The target is a GIY-YIG domain-containing protein from Strongyloidea: MTMTIYEIECLACHAQYTGETGRPLSVRVNEHIASKKRESLITPLGKHRKEDHGGFDFKVKCTILAYETQTSARKALEAFWISKRNPRMNGRNEHLAITSDLMPFLSLCEL

The starting binder is a nanobody, numbered sequentially along its chain: QVQLQESGGGLVQAGGSLRLSCAASGNTYDIDKMGWYRQAPGKEREFVAAIDSNGNTNYADSVKGRFTISRDNAKNTVYLQMNSLKPEDTAVYYCASDYLEYWGQGTQVTVSS

Here is the predicted structure of the unmutated complex.
Amino acid sequence: MTMTIYEIECLACHAQYTGETGRPLSVRVNEHIASKKRESLITPLGKHRKEDHGGFDFKVKCTILAYETQTSARKALEAFWISKRNPRMNGRNEHLAITSDLMPFLSLCEL
Amino acid sequence: QVQLQESGGGLVQAGGSLRLSCAASGNTYDIDKMGWYRQAPGKEREFVAAIDSNGNTNYADSVKGRFTISRDNAKNTVYLQMNSLKPEDTAVYYCASDYLEYWGQGTQVTVSS
């Protein structure tokens, strides 16, 4: 399935990551898993593995949060979900951008 | 399929030492990384220390220099030597293995001031 906003959850500690992709979700999830296996410090799952689990690998669950074909609208939905879920594996800049860009509109959303 | 058995917990005064053990049994052929997590009352479970089959170690910042993890591969057993214990080290300590699918029952460590 393409054009998704998705959530990856660490099944060991339930930390979450929210992202978006225009590509097949399976391709994007496989990239996340590969970065986790190599313990990349610049990717959300690789960083989580190294910093929060001391290099222990962990299993994940992926959930589709929304579908949106328009790239700008999909990025806005991603920003909304990051604000709503406050996912621990998203970077500080992602949280800050959502807070400043979406605060006036959060009361209008019922998701 | 895999069982993890902790031992060595107890009550100790601040500044004291304890040594925890965790033995793995069952289908242990694929176990590479073993280690320890802890959970204090009202807090989330947190990483403490890990060691892989090659002897590479990782420690949480809060325990570096005080705790030492070691491993006996022939016995599938890991040890956590805890020195210079502080009241904030009080927790249930859990042994963990690869993918964090198998956990021990936990052993209580209580550090009195």

The nanobody sits against the target's His53, in a helix, and the following loop from Gly54 to Lys59. Its framework residues Tyr37 and Phe47 rest on target His53 and Phe56, CDR1 and CDR2 meet the start of the loop, and CDR3 runs along the remainder. All structures and outcomes here come from computation, and none has been checked at the bench.

The first mutant combines G35A, Y99W and E101F. Binder Gly35 grazes target Phe56, Tyr99 lies on target Asp57 and Phe58, and Glu101 forms a salt bridge with target Lys59. If these substitutions go ahead, the starting design is predicted to remain the better binder. No reliable pose emerges, so the removed salt bridge is only one possible cause, and the start remains the working design.

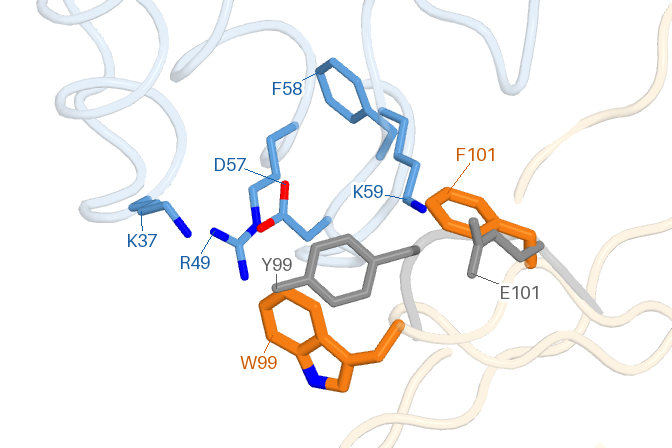
Y99W and E101F on the earlier pose near target Asp57, Phe58 and Lys59, with old side chains gray, new ones orange and target residues blue. Each close-up shows one of several predicted models, with close polar atoms joined by dashes; some don't hold up in repeat predictions, and the text doesn't count them.

Next come M34P, S97D and L100I. Binder Met34 and Ser97 brush target Phe56, while Leu100 nestles against target Ala12, His53 and Phe56. The result is a looser predicted binder than the working design, with no dependable placement. Proline may disturb the strand supporting CDR1, though its effect is not isolated.

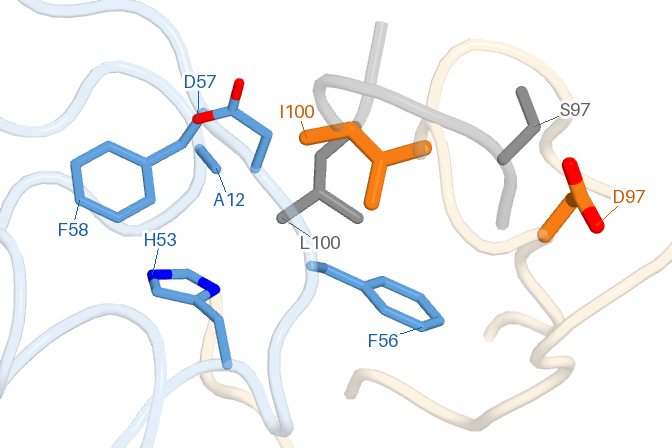
L100I and S97D beside target Ala12, His53 and Phe56.

N58G, S97D and L100S change the same two CDR3 residues along with binder Asn58, which hydrogen-bonds to the backbone of target Gly54. Predicted binding goes down. The pose is uncertain, but glycine has no side chain to supply that bond, which may contribute.

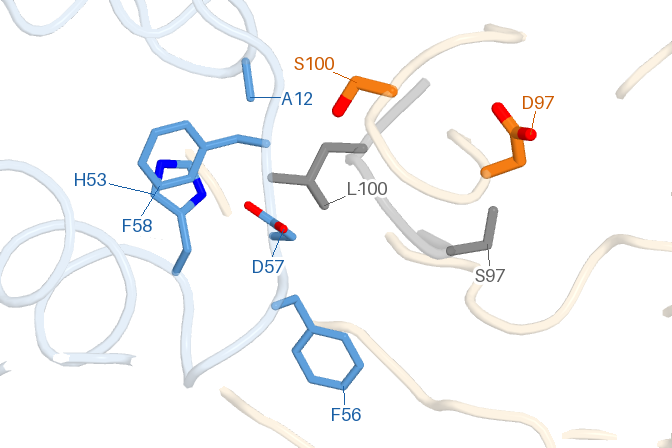
L100S and S97D beside target Ala12, His53 and Phe56.

G35D, L100D and E101D put aspartate at two binder positions touching target Phe56 and one paired with target Lys59. This mutant shows reduced binding in the model and finds no clear pose. Carboxylates are costly to strip of water, so they may suit the surroundings of an aromatic ring poorly.

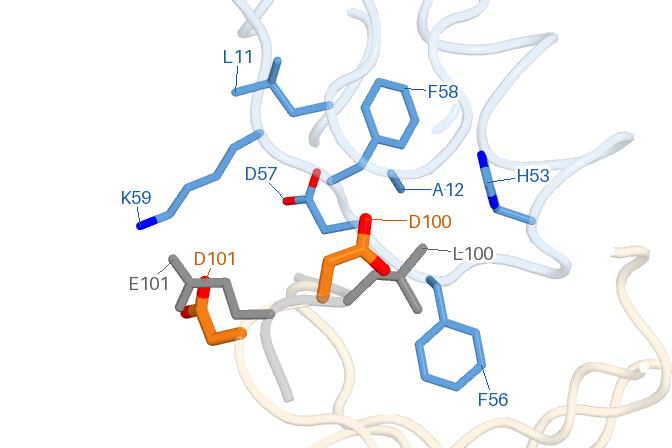
L100D and E101D on the earlier pose, near target Ala12, Phe56 and Lys59.

L100G alone removes the binder side chain lying against target Ala12, His53 and Phe56. It leaves the predicted hold tighter, and this becomes the working design. Gly100 only skims target Asp57, but binder Tyr37 now reaches target Ala12, and binder Lys33 and Arg45 hydrogen-bond to the backbones of target Gly55 and Leu11, respectively. Some packing on target Gly55 and Lys59 is lost. Glycine's small size or backbone freedom probably lets the framework settle closer.

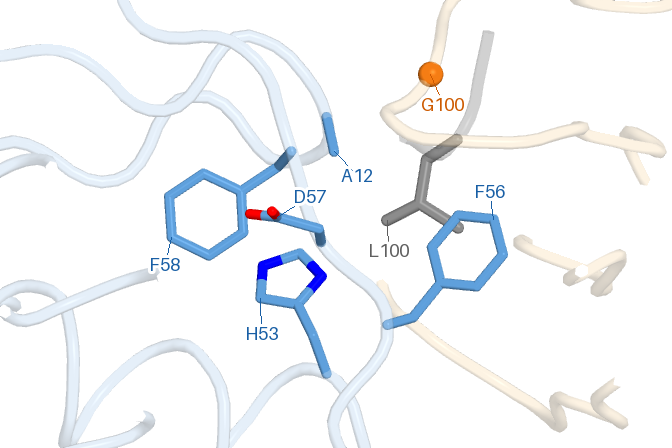
L100G with target Ala12, His53, Phe56 and Asp57.

A50G, T57P and Y99T follow. Binder Ala50 touches target Phe56, Tyr99 rests on target Asp57, and binder Thr57 has no lasting contact. The computed interface is likely better than the working design's, and all three are carried forward. Gly50 and Thr99 keep only glancing contact, and Pro57 has no steady partner. Binder Asp98 gains a main-chain hydrogen bond with target Asp57, while Lys33 loses its bond and Tyr37 some packing. The new backbone pairing may explain the gain, but no one substitution can claim it.

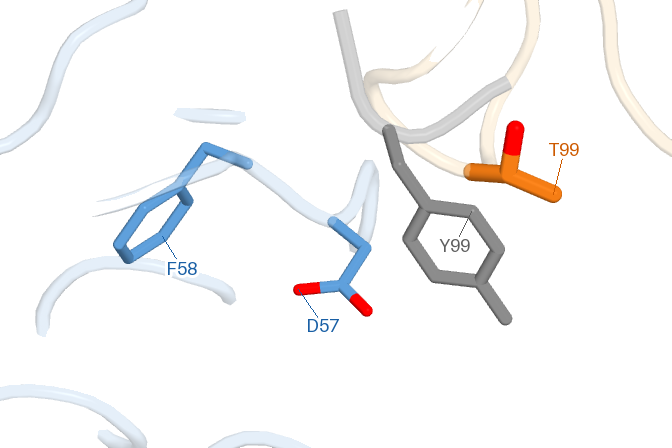
Y99T beside target Asp57 and Phe58.

K33G, N58H and D98L replace binder Lys33 and Asp98, both against target Phe56, and Asn58, bonded to target Gly54. If they are made, the working design is expected to be the better binder by far. The mutant cannot be placed reliably, perhaps because several supports for the target loop change at once.

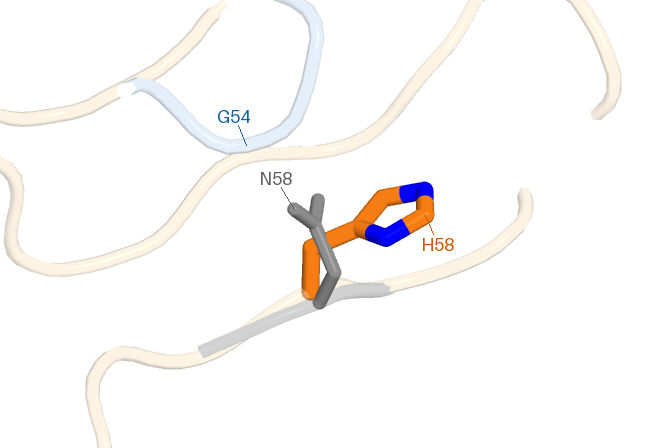
N58H on the earlier pose, beside target Gly54.

With N58D, G100A and E101D, the changes fall on the binder's bond to target Gly54 and its light CDR3 contacts around target Lys59. The result is a much looser predicted binder, without a settled pose. These conservative-looking changes could matter because aspartate cannot donate asparagine's hydrogen bond and alanine lacks glycine's backbone freedom.

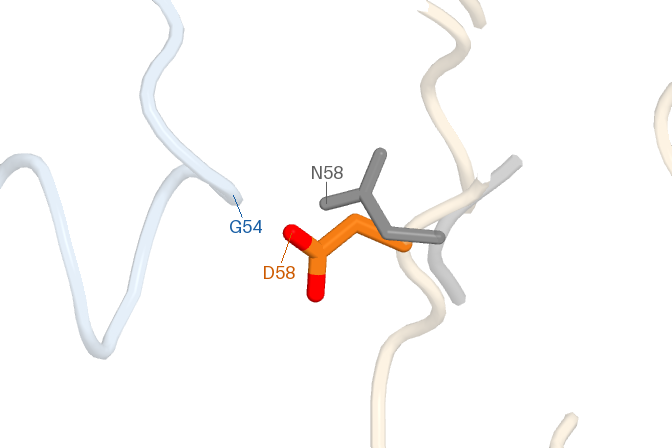
N58D beside target Gly54.

S97E, D98N and T99D rewrite the binder stretch along target Phe56 and Asp57, including the backbone pairing at position 98. Predicted binding drops sharply, and no trustworthy pose remains. Placing new acids near target Asp57 could create repulsion.

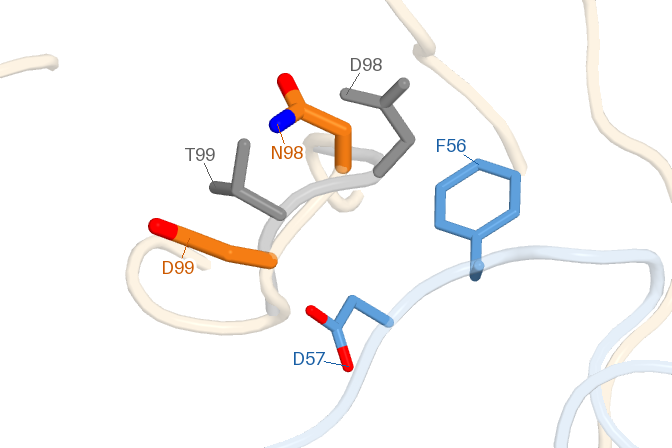
D98N and T99D with target Phe56 and Asp57.

K33Y, G50N and G100S enlarge three binder residues: Lys33 and Gly50 at target Phe56, and Gly100, which skims target Asp57 to Lys59. The mutant shows greatly reduced binding in the model. It also docks differently, with Tyr33 on target Tyr17 and Pro44, Asn50 bonded to the backbone of target Ile42, and Ser100 to target Arg38. The added bulk may spoil the original fit, and new hydrogen bonds elsewhere do not make up for it.

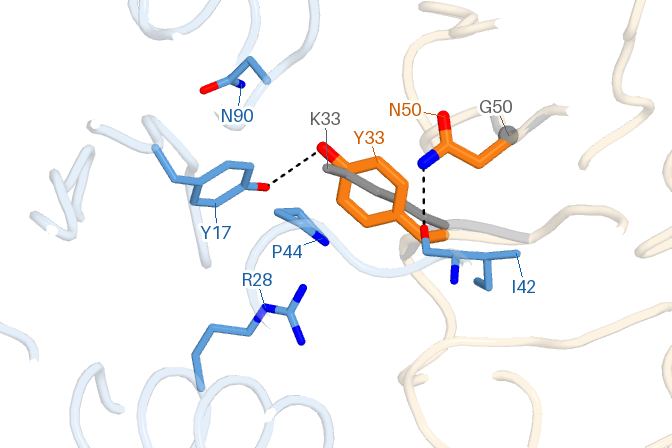
K33Y and G50N near target Tyr17, Ile42 and Pro44, with the old binder laid onto the mutant's pose.

K33Y returns with T99Y and G100L, which restore two starting residues where the binder now lightly meets target Asp57. Together they leave the predicted hold looser. Tyr33 bonds to the backbone of target Gly54, Tyr99 covers target Asp57 to Lys59, and Leu100 regains its old contacts. However, binder Tyr37, Glu44 and Arg45 lose interactions with target His53, His14 and Ala12, respectively, suggesting that bulkier loops come at the framework's expense.

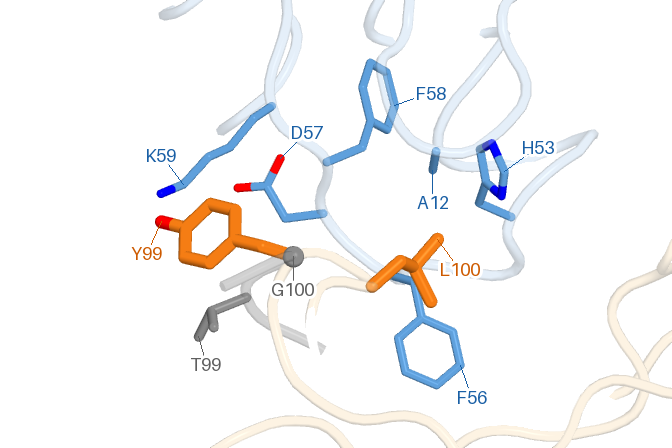
G100L and T99Y with target Ala12, His53 and Phe56 to Lys59.

K33I, S53I and E101S alter binder Lys33 on target Phe56, binder Ser53, which has no steady partner, and Glu101 at the edge of target Lys59. The computed interface is likely far worse than the working design's. Ile33 still meets target Phe56 and Ser101 hydrogen-bonds to target Lys59, but binder Asp98 loses its backbone pairing. That loss, or the missing lysine, may outweigh the added packing elsewhere.

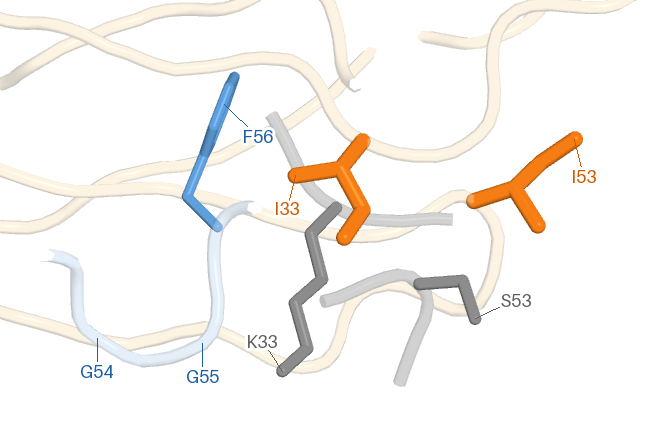
K33I and S53I near target Gly54, Gly55 and Phe56.

D98E, T99K and E101F change binder Asp98, paired with target Asp57, and two residues grazing target Asp57 and Lys59. If they go ahead, the working design is predicted to be outperformed, so all three are kept. Glu98 forms a salt bridge with target Arg49 while touching target Phe56 and bonding to the Asp57 backbone. Phe101 lies across target Asp57, Phe58 and Lys59, and Lys99 has no stable contact. Binder Tyr37 and Arg45 also gain contacts. Glutamate's longer reach and the ring's broad surface plausibly both help.

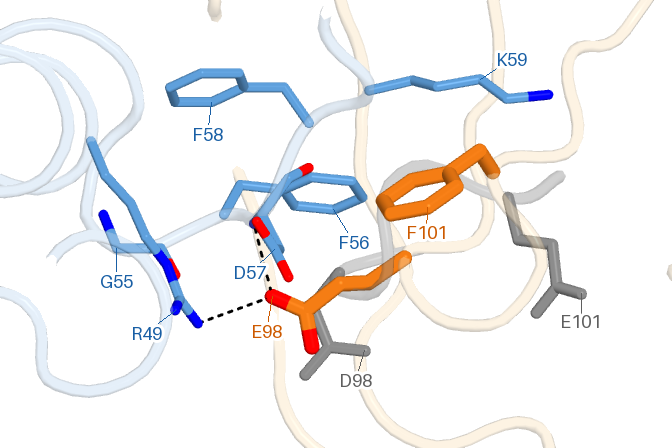
D98E and E101F with target Arg49 and Gly55 to Lys59.

S97A, E98L and F101L make binder CDR3 more aliphatic where it meets target Arg49 and Phe56 to Lys59. The result is a far looser predicted binder with no convincing pose. Leucine can neither pair with arginine nor offer a flat ring, and either shortcoming could be responsible.

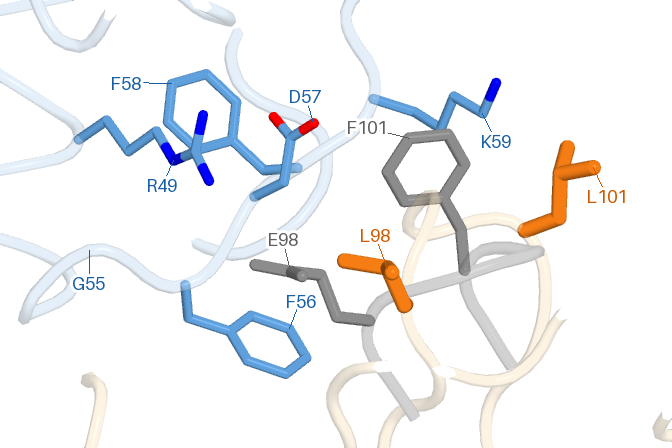
E98L and F101L with target Arg49 and Gly55 to Lys59.

G35I, N58E and S97Y enlarge two binder residues that brush target Phe56 and replace the amide bonded to target Gly54. Predicted binding falls steeply. With no reliable pose, crowding around the target ring and loss of a hydrogen-bond donor remain conjectures.

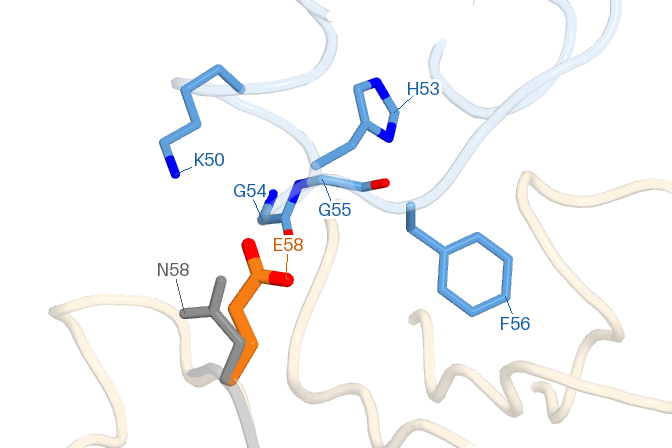
N58E on the earlier pose, near target Lys50, His53 and Gly54.

A96I adds bulk to a single binder residue in contact with target Phe56. The mutant shows reduced binding in the model. Ile96 still touches that ring, but binder Tyr37 loses target Ala12 and Phe56, and binder Lys33 comes near the like-charged target Arg49. The branched side chain probably nudges the partners out of register.

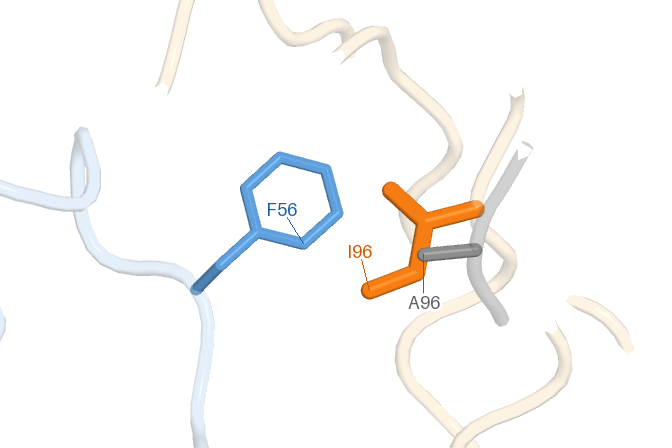
A96I against target Phe56.

G35F, N58D and A96V again involve two binder neighbours of target Phe56 and the bond to target Gly54. They leave the predicted hold looser. The nanobody shifts: Phe35 meets target Thr43, Asp58 pairs with target Arg38 and bonds to target Ser40, and Val96 loses steady contact. Filling the space around target Phe56 may disfavor the original pose.

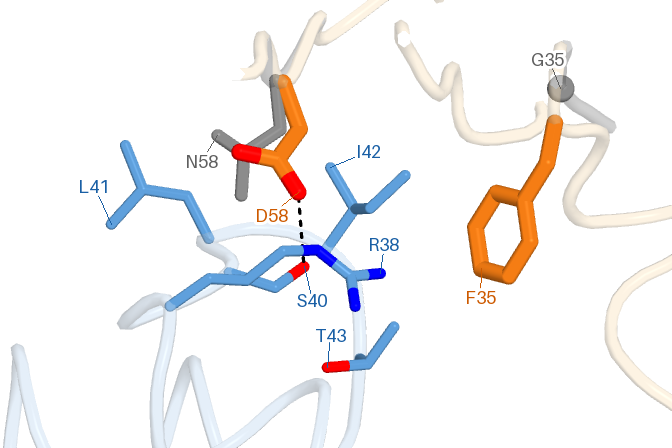
N58D and G35F near target Arg38, Ser40 and Thr43, with the old binder laid onto the mutant's pose.

K33V alone shortens a binder side chain lying on target Phe56. The computed interface is likely far worse than the working design's, and no clear pose survives. Lysine's long, flexible chain may cover the ring in a way valine cannot, though that contact hardly explains so large an effect.

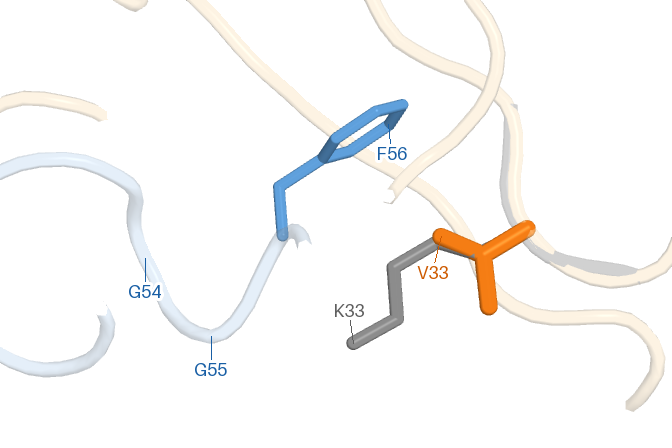
K33V on the earlier pose, near target Gly54, Gly55 and Phe56.

F101S removes the binder ring spanning target Asp57, Phe58 and Lys59. Predicted binding goes down sharply. Ser101 retains only target Lys59, binder Glu44 leaves target His14, and binder Lys33 approaches target Arg49. This single substitution argues that the ring's broad packing matters in the working design.

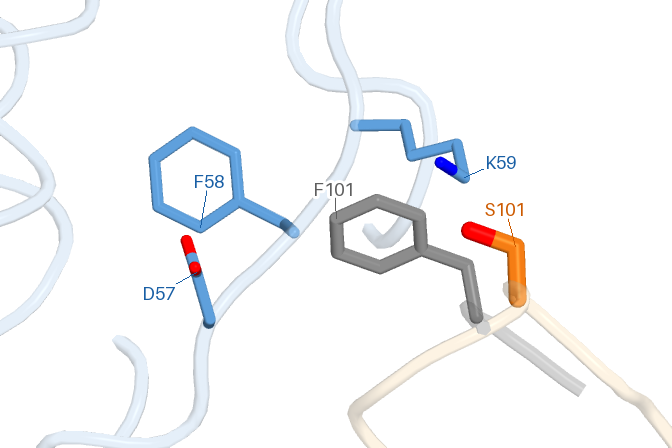
F101S with target Asp57, Phe58 and Lys59.

The best design overall carries A50G, T57P, D98E, Y99K, L100G and E101F, and is predicted to bind far better than the start, with a confidently modelled interface: QVQLQESGGGLVQAGGSLRLSCAASGNTYDIDKMGWYRQAPGKEREFVAGIDSNGNPNYADSVKGRFTISRDNAKNTVYLQMNSLKPEDTAVYYCASEKGFYWGQGTQVTVSS

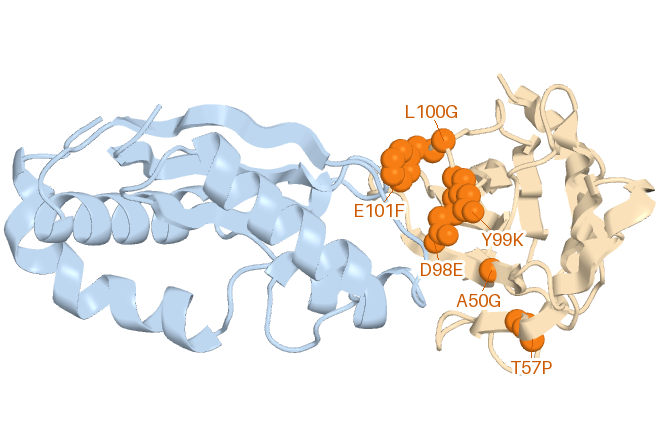
The final complex, with the target pale blue, the binder pale orange and side chains that differ from the start as orange spheres.

The predictions favor a binder that surrounds target Phe56 without crowding it, using Lys33, Tyr37, Phe47 and a small Ala96. The framework does much of the work: binder Tyr37 hydrogen-bonds to target His53, Arg45 to the backbone of target Leu11 and Ala12, and Glu44 and Trp103 rest on target His14 and Ala12. Along the target loop, the preferred binder has a donor, Asn58, for the Gly54 backbone, a long acid at 98 that reaches target Arg49, and an aromatic ring at 101 across target Asp57 to Lys59.

Single substitutions give the clearest support for binder Lys33, Ala96, Gly100 and Phe101, while the other preferences rest on combined changes or modelled contacts. The predictions discourage bulk at binder positions 96 and 100 and, less directly, enlarging Gly35 or Ser97 or putting an acid at 58. They also weigh against extra CDR contacts that cost the framework its close fit.